A binder for this site on the HhH-GPD domain-containing protein from Pseudomonadota had to cover a chemically mixed surface. Leucines, alanines, prolines and a tyrosine lay among polar and charged side chains and exposed backbone, so shielding the greasy parts from water risked leaving their polar neighbours without partners. All structures and binding outcomes here were computed predictions, and none was measured at the bench.

The target sequence: MVSLCMRLSTGRVARFRLRLLGRHAISKRQFPWRQSEASNYVRIVVELLLQRTRAETVAAFCPSFLTRFPDWWALALADPSELEVVLKPIGLWRRRALAMTLLAQYVVRRGGQWPDNRPQLEALPAVGQYVANSVLLFIHGRREPLLDASMARLLRRYFGLSPIKADIRHDKVLHSTAYLVLAKQNPIEINWAMLDLAAAICRPRMPRCRECPLRRACCFYRNRDSSEGLVMQDEPYVPSKR

The starting design, a 70-residue minibinder: MAELLRQEEALWQELERVIDEKVSPGTSPEGRARLQAEFNRLFDEMGRIYNAKAAVRRRDAARGRPGADR

Computed backbone of the complex, before any changes:
Amino acid sequence: MVSLCMRLSTGRVARFRLRLLGRHAISKRQFPWRQSEASNYVRIVVELLLQRTRAETVAAFCPSFLTRFPDWWALALADPSELEVVLKPIGLWRRRALAMTLLAQYVVRRGGQWPDNRPQLEALPAVGQYVANSVLLFIHGRREPLLDASMARLLRRYFGLSPIKADIRHDKVLHSTAYLVLAKQNPIEINWAMLDLAAAICRPRMPRCRECPLRRACCFYRNRDSSEGLVMQDEPYVPSKR
Amino acid sequence: MAELLRQEEALWQELERVIDEKVSPGTSPEGRARLQAEFNRLFDEMGRIYNAKAAVRRRDAARGRPGADR
Repeated sequence: MVSLCMRLSTGRVARFRLRLLGRHAISKRQFPWRQSEASNYVRIVVELLLQRTRAETVAAFCPSFLTRFPDWWALALADPSELEVVLKPIGLWRRRALAMTLLAQYVVRRGGQWPDNRPQLEALPAVGQYVANSVLLFIHGRREPLLDASMARLLRRYFGLSPIKADIRHDKVLHSTAYLVLAKQNPIEINWAMLDLAAAICRPRMPRCRECPLRRACCFYRNRDSSEGLVMQDEPYVPSKR
Repeated sequence: MAELLRQEEALWQELERVIDEKVSPGTSPEGRARLQAEFNRLFDEMGRIYNAKAAVRRRDAARGRPGADR
């Protein structure tokens, strides 16, 4: 803990955010769910679709899905056979369709209201830690990290965090770091900026460190120099799903 | 349909109670495991009710009931 605190000085975290947002202002991934007019329904239902599907595939699928199921009320009334057919192009249908319809019914029974605490959210059908954080972030305005494998990789490399736990849900140091990075004013933008940088630059294989705006203070890049000319691959490539 | 709607409401009351007890600070790890198993059972029952309701709606639509429910 002490070594983490030394690496997470106020100045270092502020520089991380500044350089990250500076690049993101001129290099953003464009998705329907990131548009200013996208409803909270769109943002949350897309997170359900993204769990096992690439963002580009979900983006292509999204317009036809939203035409048929434009809100939680429409999804709650969905015929399970129809929903399974609609979900078939993204490769998940039977159990996923049921979970999505039961979640929609739960939300409708509460008048469109969502629980505002993590234990209650994670007890719902189809809702794990990531979707719970999405609800807290998008619906309740909480500073929650959209912490997936790609964001975990970025944070671990930049701040020099030990990969102590393979399961990121139980890595408290990683979670504490993610919370420190989130800005009070722009938590959604910072989340998206980290995901976009991880997808384009800080890739699992052959990261583009020489193009990275964060390289000058990045522990991974600086330690690469001491290892002279090698960039190590340490896990199988998993494309960003968000 | 009336019977299915009654069963559905009873199952929702059970499901909501199970969710609340699972997250209660007083629930032991063993109690949470039992409640998780009960949640899974209720989830499957809701799936059966949901499929049964859809089947009734399809049969009513096939019989050509004009002005049917929305």

The binder met the target with two helices. Each mutant was made from the running best, initially this starting design. Residues named below with numbers up to 70 belong to the binder, and all higher numbers belong to the target.

The first mutant combined E8K and Y50F. On the first helix, E8 had only grazed the target's Q105, while on the second, Y50 had hydrogen-bonded to the backbone of A78 and rested against P80 and T101. With these mutations, the binder was predicted to hold the target far less firmly. It could not be placed reliably, so there were no new contacts to interpret, and the charge reversal could not be separated from the missing hydroxyl.

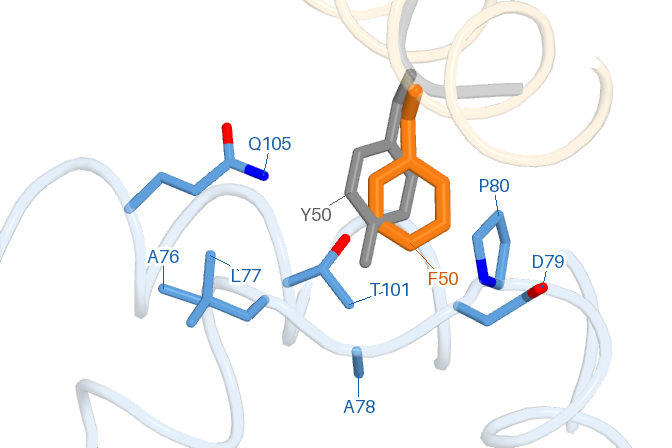
Y50F laid onto the earlier pose near target A78, P80 and T101, with the old side chain gray, the new one orange and target residues blue. In every panel, a dashed line is a polar contact in that particular model; only those that persist from model to model count as bonds in the text.

F39L replaced a second-helix ring that had leaned on the target's P125. Predicted binding showed a gain, and this mutant became the running best. The leucine only brushed A123, but binder Q36 gained a hydrogen bond to that residue's backbone, I19 reached Q120, and F43 traded R95 and L98 for L124, while W12 left L102. The smaller side chain probably let its neighbours settle closer to the stretch around A123.

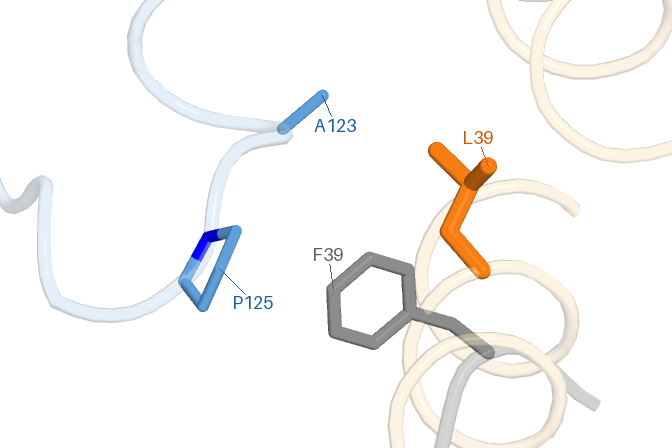
F39L beside target A123 and P125.

L15W and Y50R came together. L15 had lain against the target's Y106, and Y50 now touched L98 as well as its earlier partners. The calculation suggested much poorer binding, and the pair was dropped. W15 reached P125 and R50 hydrogen-bonded to the backbone of A76 and A78, but among other shifts, Q36 lost its hydrogen bond and A54 left P80. The new contacts may have come at the expense of the overall fit.

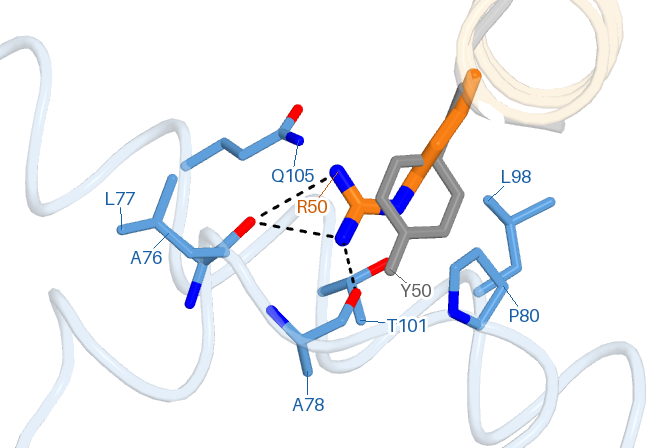
Y50R among target A76, A78, P80, L98 and T101.

Y50R was then made alone, removing the ring that had covered the target's P80, L98 and T101. In this mutant, the modelled association was weaker than in the running best. Arginine kept P80 and T101 but neither L98 nor the backbone hydrogen bond, and Q36 again let go of A123. A flexible, charged chain seemed a poor match for this largely nonpolar patch. The milder loss implied that L15W had added to the damage in the pair.

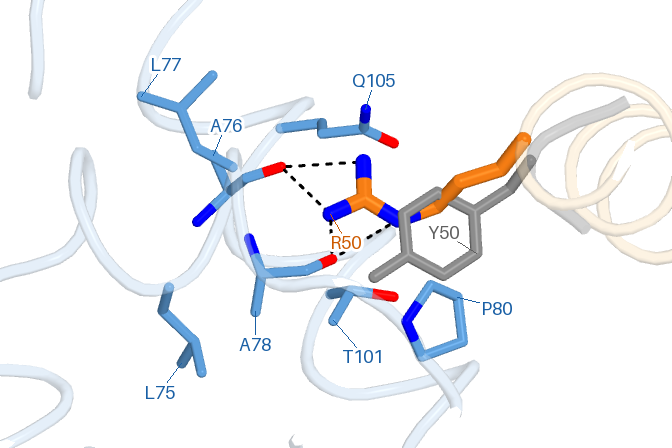
Y50R near target A78, P80 and T101.

Next came I19Y with R70I. I19 had sat against the target's Y106 and Q120, whereas R70, at the end of the binder's tail, had no lasting partner. Carrying both, the binder was expected to attach far less firmly, and no dependable pose emerged. Crowding by a rigid ring at position 19 was the likelier cause, although neither mutation was isolated.

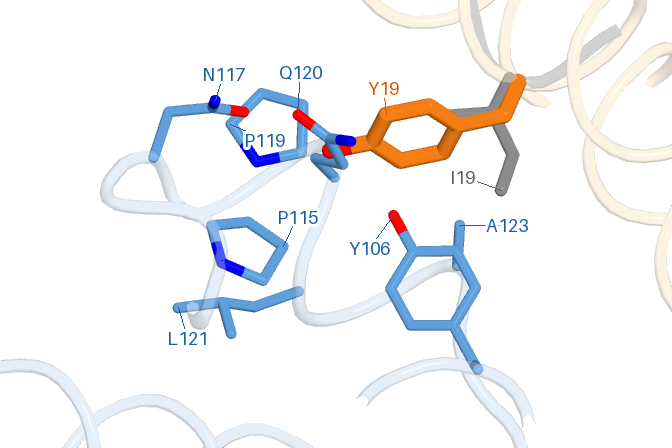
I19Y laid onto the earlier pose near target Y106, P119, Q120 and A123.

Q36M removed the second-helix amide that had hydrogen-bonded to the target's backbone at A123. With methionine there, the binder was predicted to hold the target much less firmly. The new side chain merely skimmed E122. A thioether cannot donate a hydrogen bond to a backbone carbonyl, so the loss plausibly came from putting a nonpolar group where the target presented a polar edge.

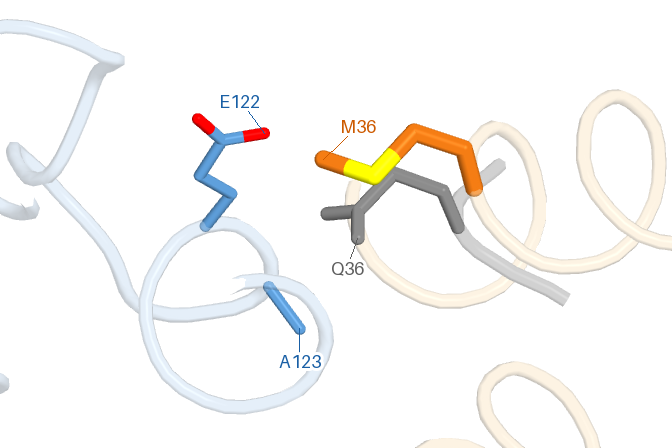
Q36M beside target E122 and A123.

M46L was paired with G67P. On the second helix, M46 had pressed against the target's L102, while G67 in the tail had made no steady contact. Computed binding came out ahead of the running best, and both mutations were carried forward. L46 touched L102 only lightly and P67 found no partner, so the contacts did not explain the gain. Leucine has less side-chain freedom to lose than methionine, and proline stiffens a backbone, so either might have contributed.

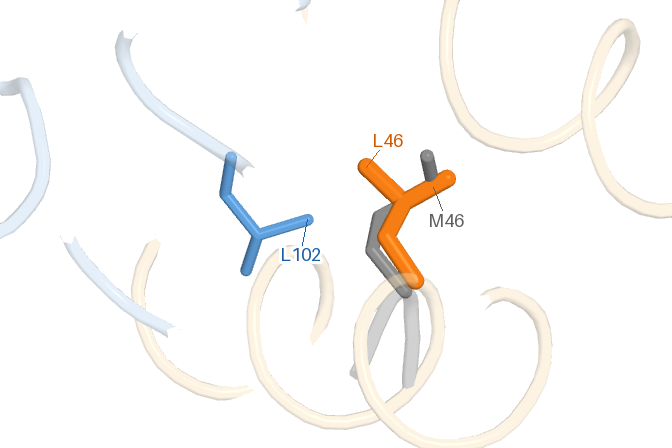
M46L next to target L102.

L39E and L46A altered two leucines that had only brushed the target, at A123 and L102 respectively. The prediction pointed to far poorer binding. Both replacements kept those glancing contacts, but I19 lost Q120 and Q36 came away from A123. A carboxylate near nonpolar surface, a gap left by alanine, or both could have been responsible. Lightly touching positions were evidently not all free to vary.

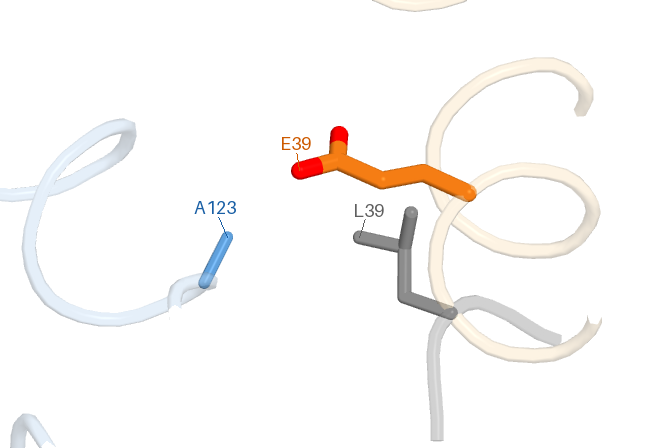
L39E next to target A123.

F43V shortened a second-helix residue that had spanned the target's L102, L124 and P125. In this mutant, the predicted association was far weaker than in the running best. Valine scarcely reached L102 and P125, and Q36 lost A123. Closer packing of L46 on L102 and a hydrogen bond from D20 to Q120 did not compensate, presumably because this hydrophobic patch needed the reach and area of the ring.

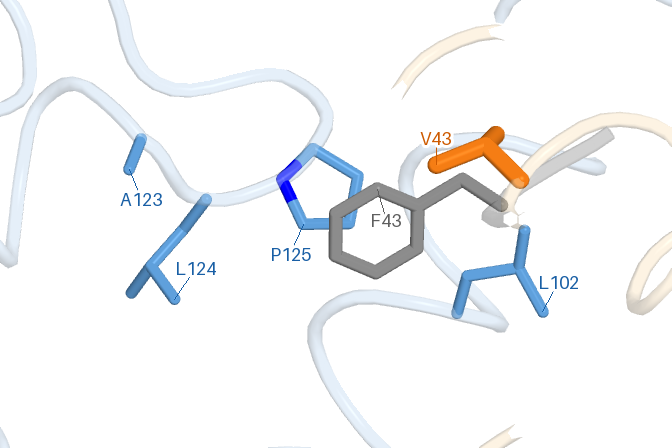
F43V among target L102, A123, L124 and P125.

K22W came with Y50V. On the first helix, K22 had grazed the target's P119, E122 and A123, while Y50 still held the A78 backbone and the patch around P80. With this pair, the binder was predicted to hold the target about as firmly, and the running best stood. W22 lay on P119 and A123 and hydrogen-bonded to the P119 backbone, while L39 took over from Q36 against A123. V50 kept P80 and L98 but gave up A78 and T101. A gain at one end may have offset a loss at the other, or valine may simply have been adequate.

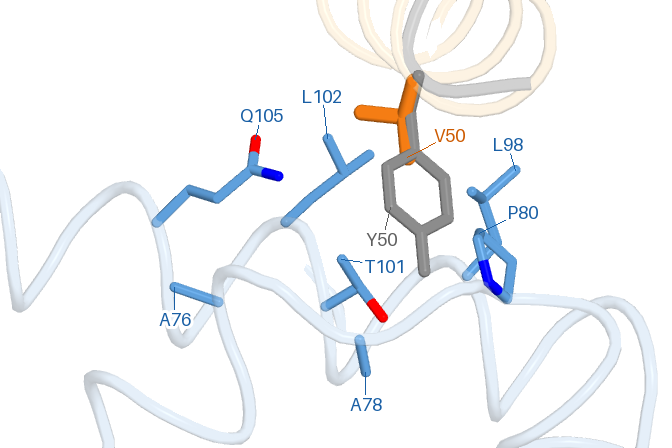
Y50V among target A78, P80, L98 and T101.

I19E put an acid in place of the isoleucine that had contacted the target's Y106 and Q120. Modelled binding was roughly level with the running best, and the mutation was not kept. Glutamate packed against Y106, hydrogen-bonded to it and formed a salt bridge with R110. Those polar partners probably paid for the charge and for contacts lost elsewhere, namely V23 with P119, F43 with L102, and the Q36 hydrogen bond. That bond therefore looked replaceable when other interactions stepped in.

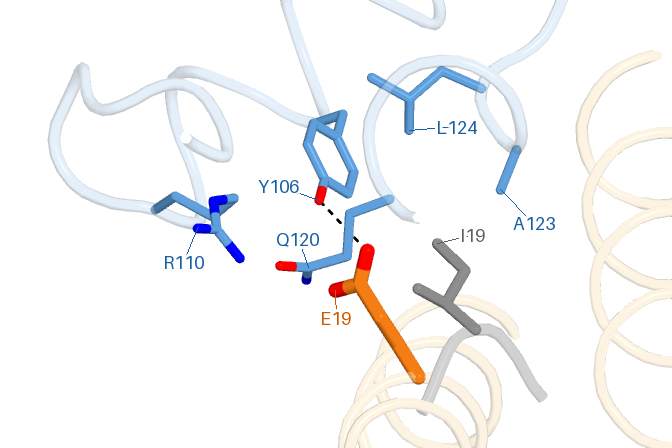
I19E near target Y106, R110 and Q120.

W12Y and I19F changed the first helix, where W12 had stretched across the target's Q105, Y106 and R109, and I19 had met Y106 and Q120. The calculation suggested much poorer binding and gave no trustworthy placement. Losing indole surface could have mattered, but so could the ring at position 19, given the similar result for the mutant containing I19Y.

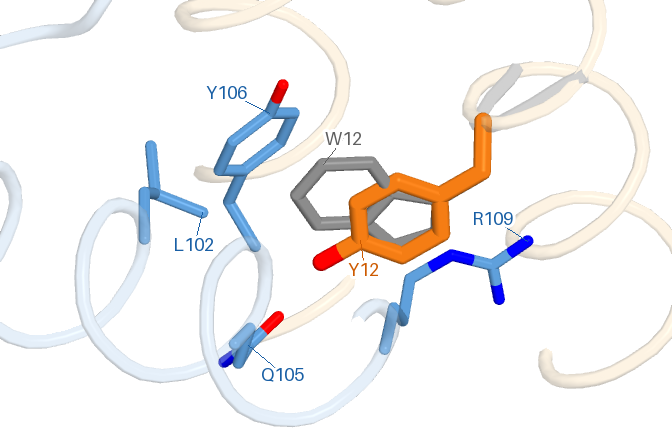
W12Y laid onto the earlier pose near target L102, Q105, Y106 and R109.

E9Y and W12Q replaced the glutamate that had formed a salt bridge with the target's R109 and the tryptophan that had covered Q105, Y106 and R109. In this mutant, the computed association was far weaker than in the running best. Neither new residue found a steady partner, and the binder shifted, bringing L15 and I19 onto L102 while losing contacts at P119, Q120 and A123. Together, the original pair appeared to have held the first helix in register.

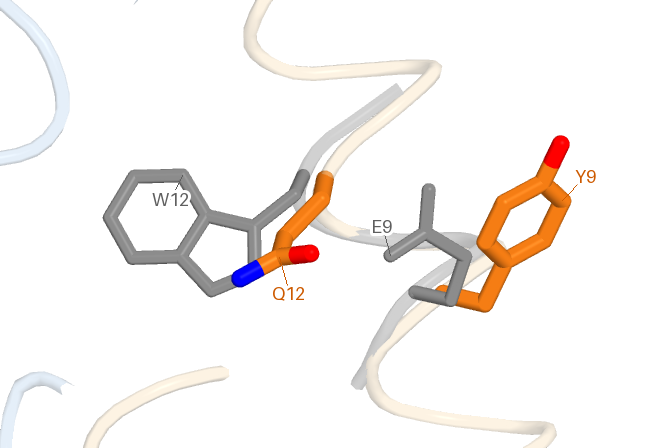
W12Q and E9Y, with the old binder laid onto the new pose.

L15F and E16N changed adjacent first-helix residues. L15 by now only skimmed the target's Y106, and E16 had made a salt bridge with R109. Carrying these mutations, the binder was expected to attach more firmly, and it became the running best. F15 bridged Y106, L124 and P125, while N16 just brushed Y106. L39 also closed on A123, and F43 exchanged L124 for A99 and L103. Added nonpolar burial probably outweighed an exposed ion pair, though neither mutation was tested alone.

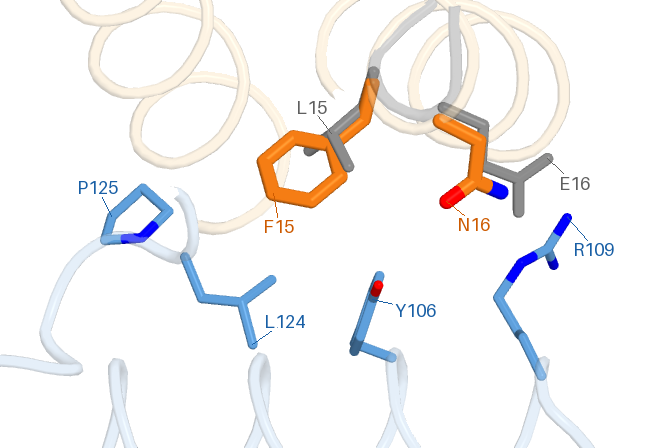
L15F and E16N near target Y106, R109, L124 and P125.

W12F was combined with N51M. W12 now covered the target's L102 as well as Q105, Y106 and R109, while N51 on the second helix had grazed P80 and L98. With both mutations, the binder was predicted to hold the target far less firmly. F12 kept the tryptophan's partners except L102, and F43 lost L103, although M51 settled on P80 and E8 paired with R109. The smaller ring may have left the hydrophobic centre less well covered, but the methionine could not be excluded as a cause.

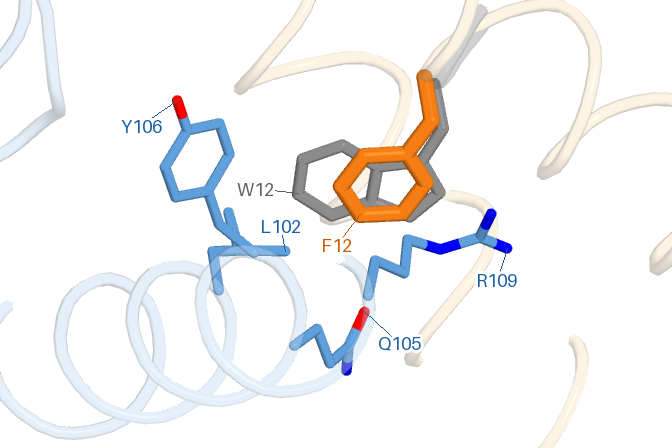
W12F among target L102, Q105, Y106 and R109.

G47N and Y50W enlarged two second-helix residues. G47 had lain just within reach of the target's L98 and L102, and Y50 had engaged A78, P80, L98 and T101. Predicted binding showed a large loss relative to the running best, with no reliable pose to inspect. Either a side chain where glycine had allowed a close approach or a bulkier ring at position 50 could have wedged the surfaces apart.

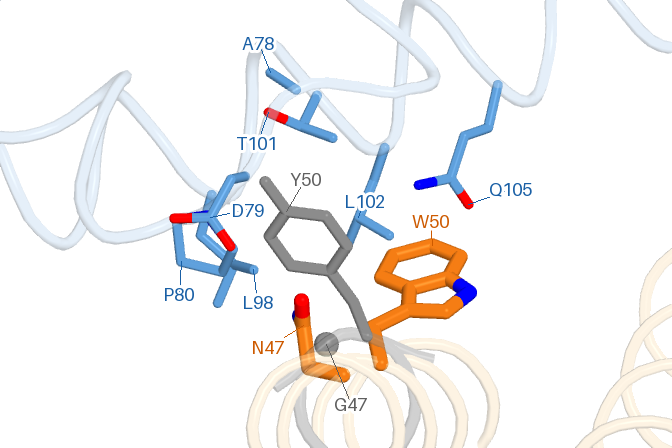
Y50W and G47N laid onto the earlier pose near target A78, P80, L98, T101 and L102.

F43K substituted lysine for the ring that had nestled among the target's A99, L102, L103 and P125. The calculation indicated much poorer binding. Lysine retained only P125, and the disturbance spread, as F15 lost P125, I19 moved from Y106 to A123, and Q36 lost its hydrogen bond. Taken with the valine result, this suggested that the position needed both bulk and nonpolar character.

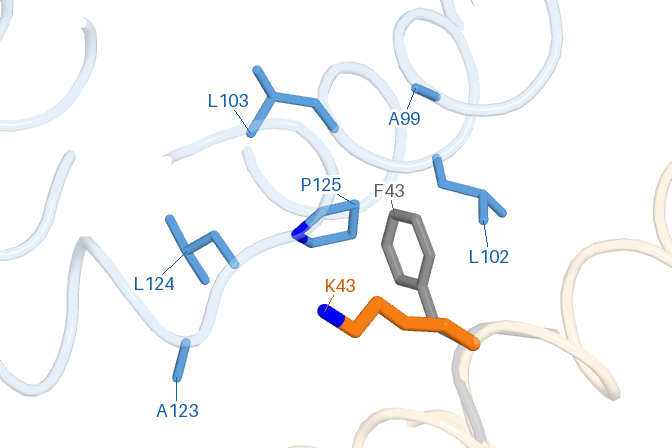
F43K among target A99, L102, L103 and P125.

The best design overall carried L15F, E16N, F39L, M46L and G67P. It was predicted to bind far better than the start, with a confidently modelled interface.

Its sequence: MAELLRQEEALWQEFNRVIDEKVSPGTSPEGRARLQAELNRLFDELGRIYNAKAAVRRRDAARGRPPADR

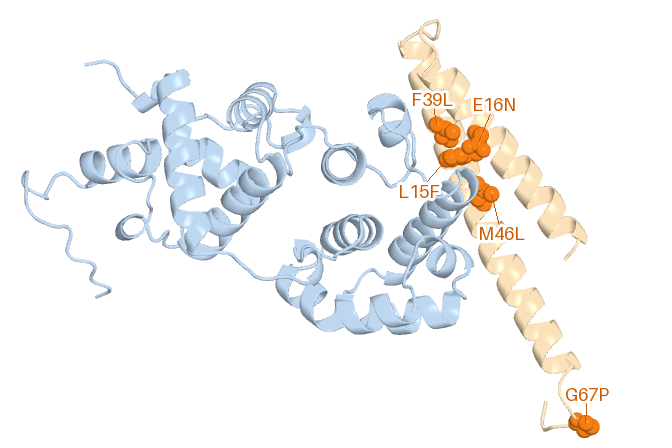
The whole final complex, with the target pale blue, the binder pale orange and side chains that differ from the start shown as orange spheres.

The predictions favored an aromatic core on the binder, with tryptophan at 12 across the target's L102, Q105, Y106 and R109, phenylalanine at 15 between Y106, L124 and P125, and phenylalanine at 43 on the patch around L102 and L103. Leucines at 39 and 46 suited its flanks. At the edges they favored side chains with specific polar partners, namely glutamine at 36 for the A123 backbone, tyrosine at 50 for the A78 backbone and the surface around P80, and, on weaker evidence, glutamate at 9 for R109. Position 19 accepted isoleucine or glutamate, and the salt bridge from 16 was dispensable alongside F15.

The clearest things to avoid, by these predictions, were a small or charged residue at 43, methionine at 36 and arginine at 50. Smaller residues at 12, tryptophan at 15, rings at 19, an acid at 39 with alanine at 46, and added bulk at 47 and 50 were also disfavored, as was Y50F with E8K, though each of those warnings rested on mutations made in pairs.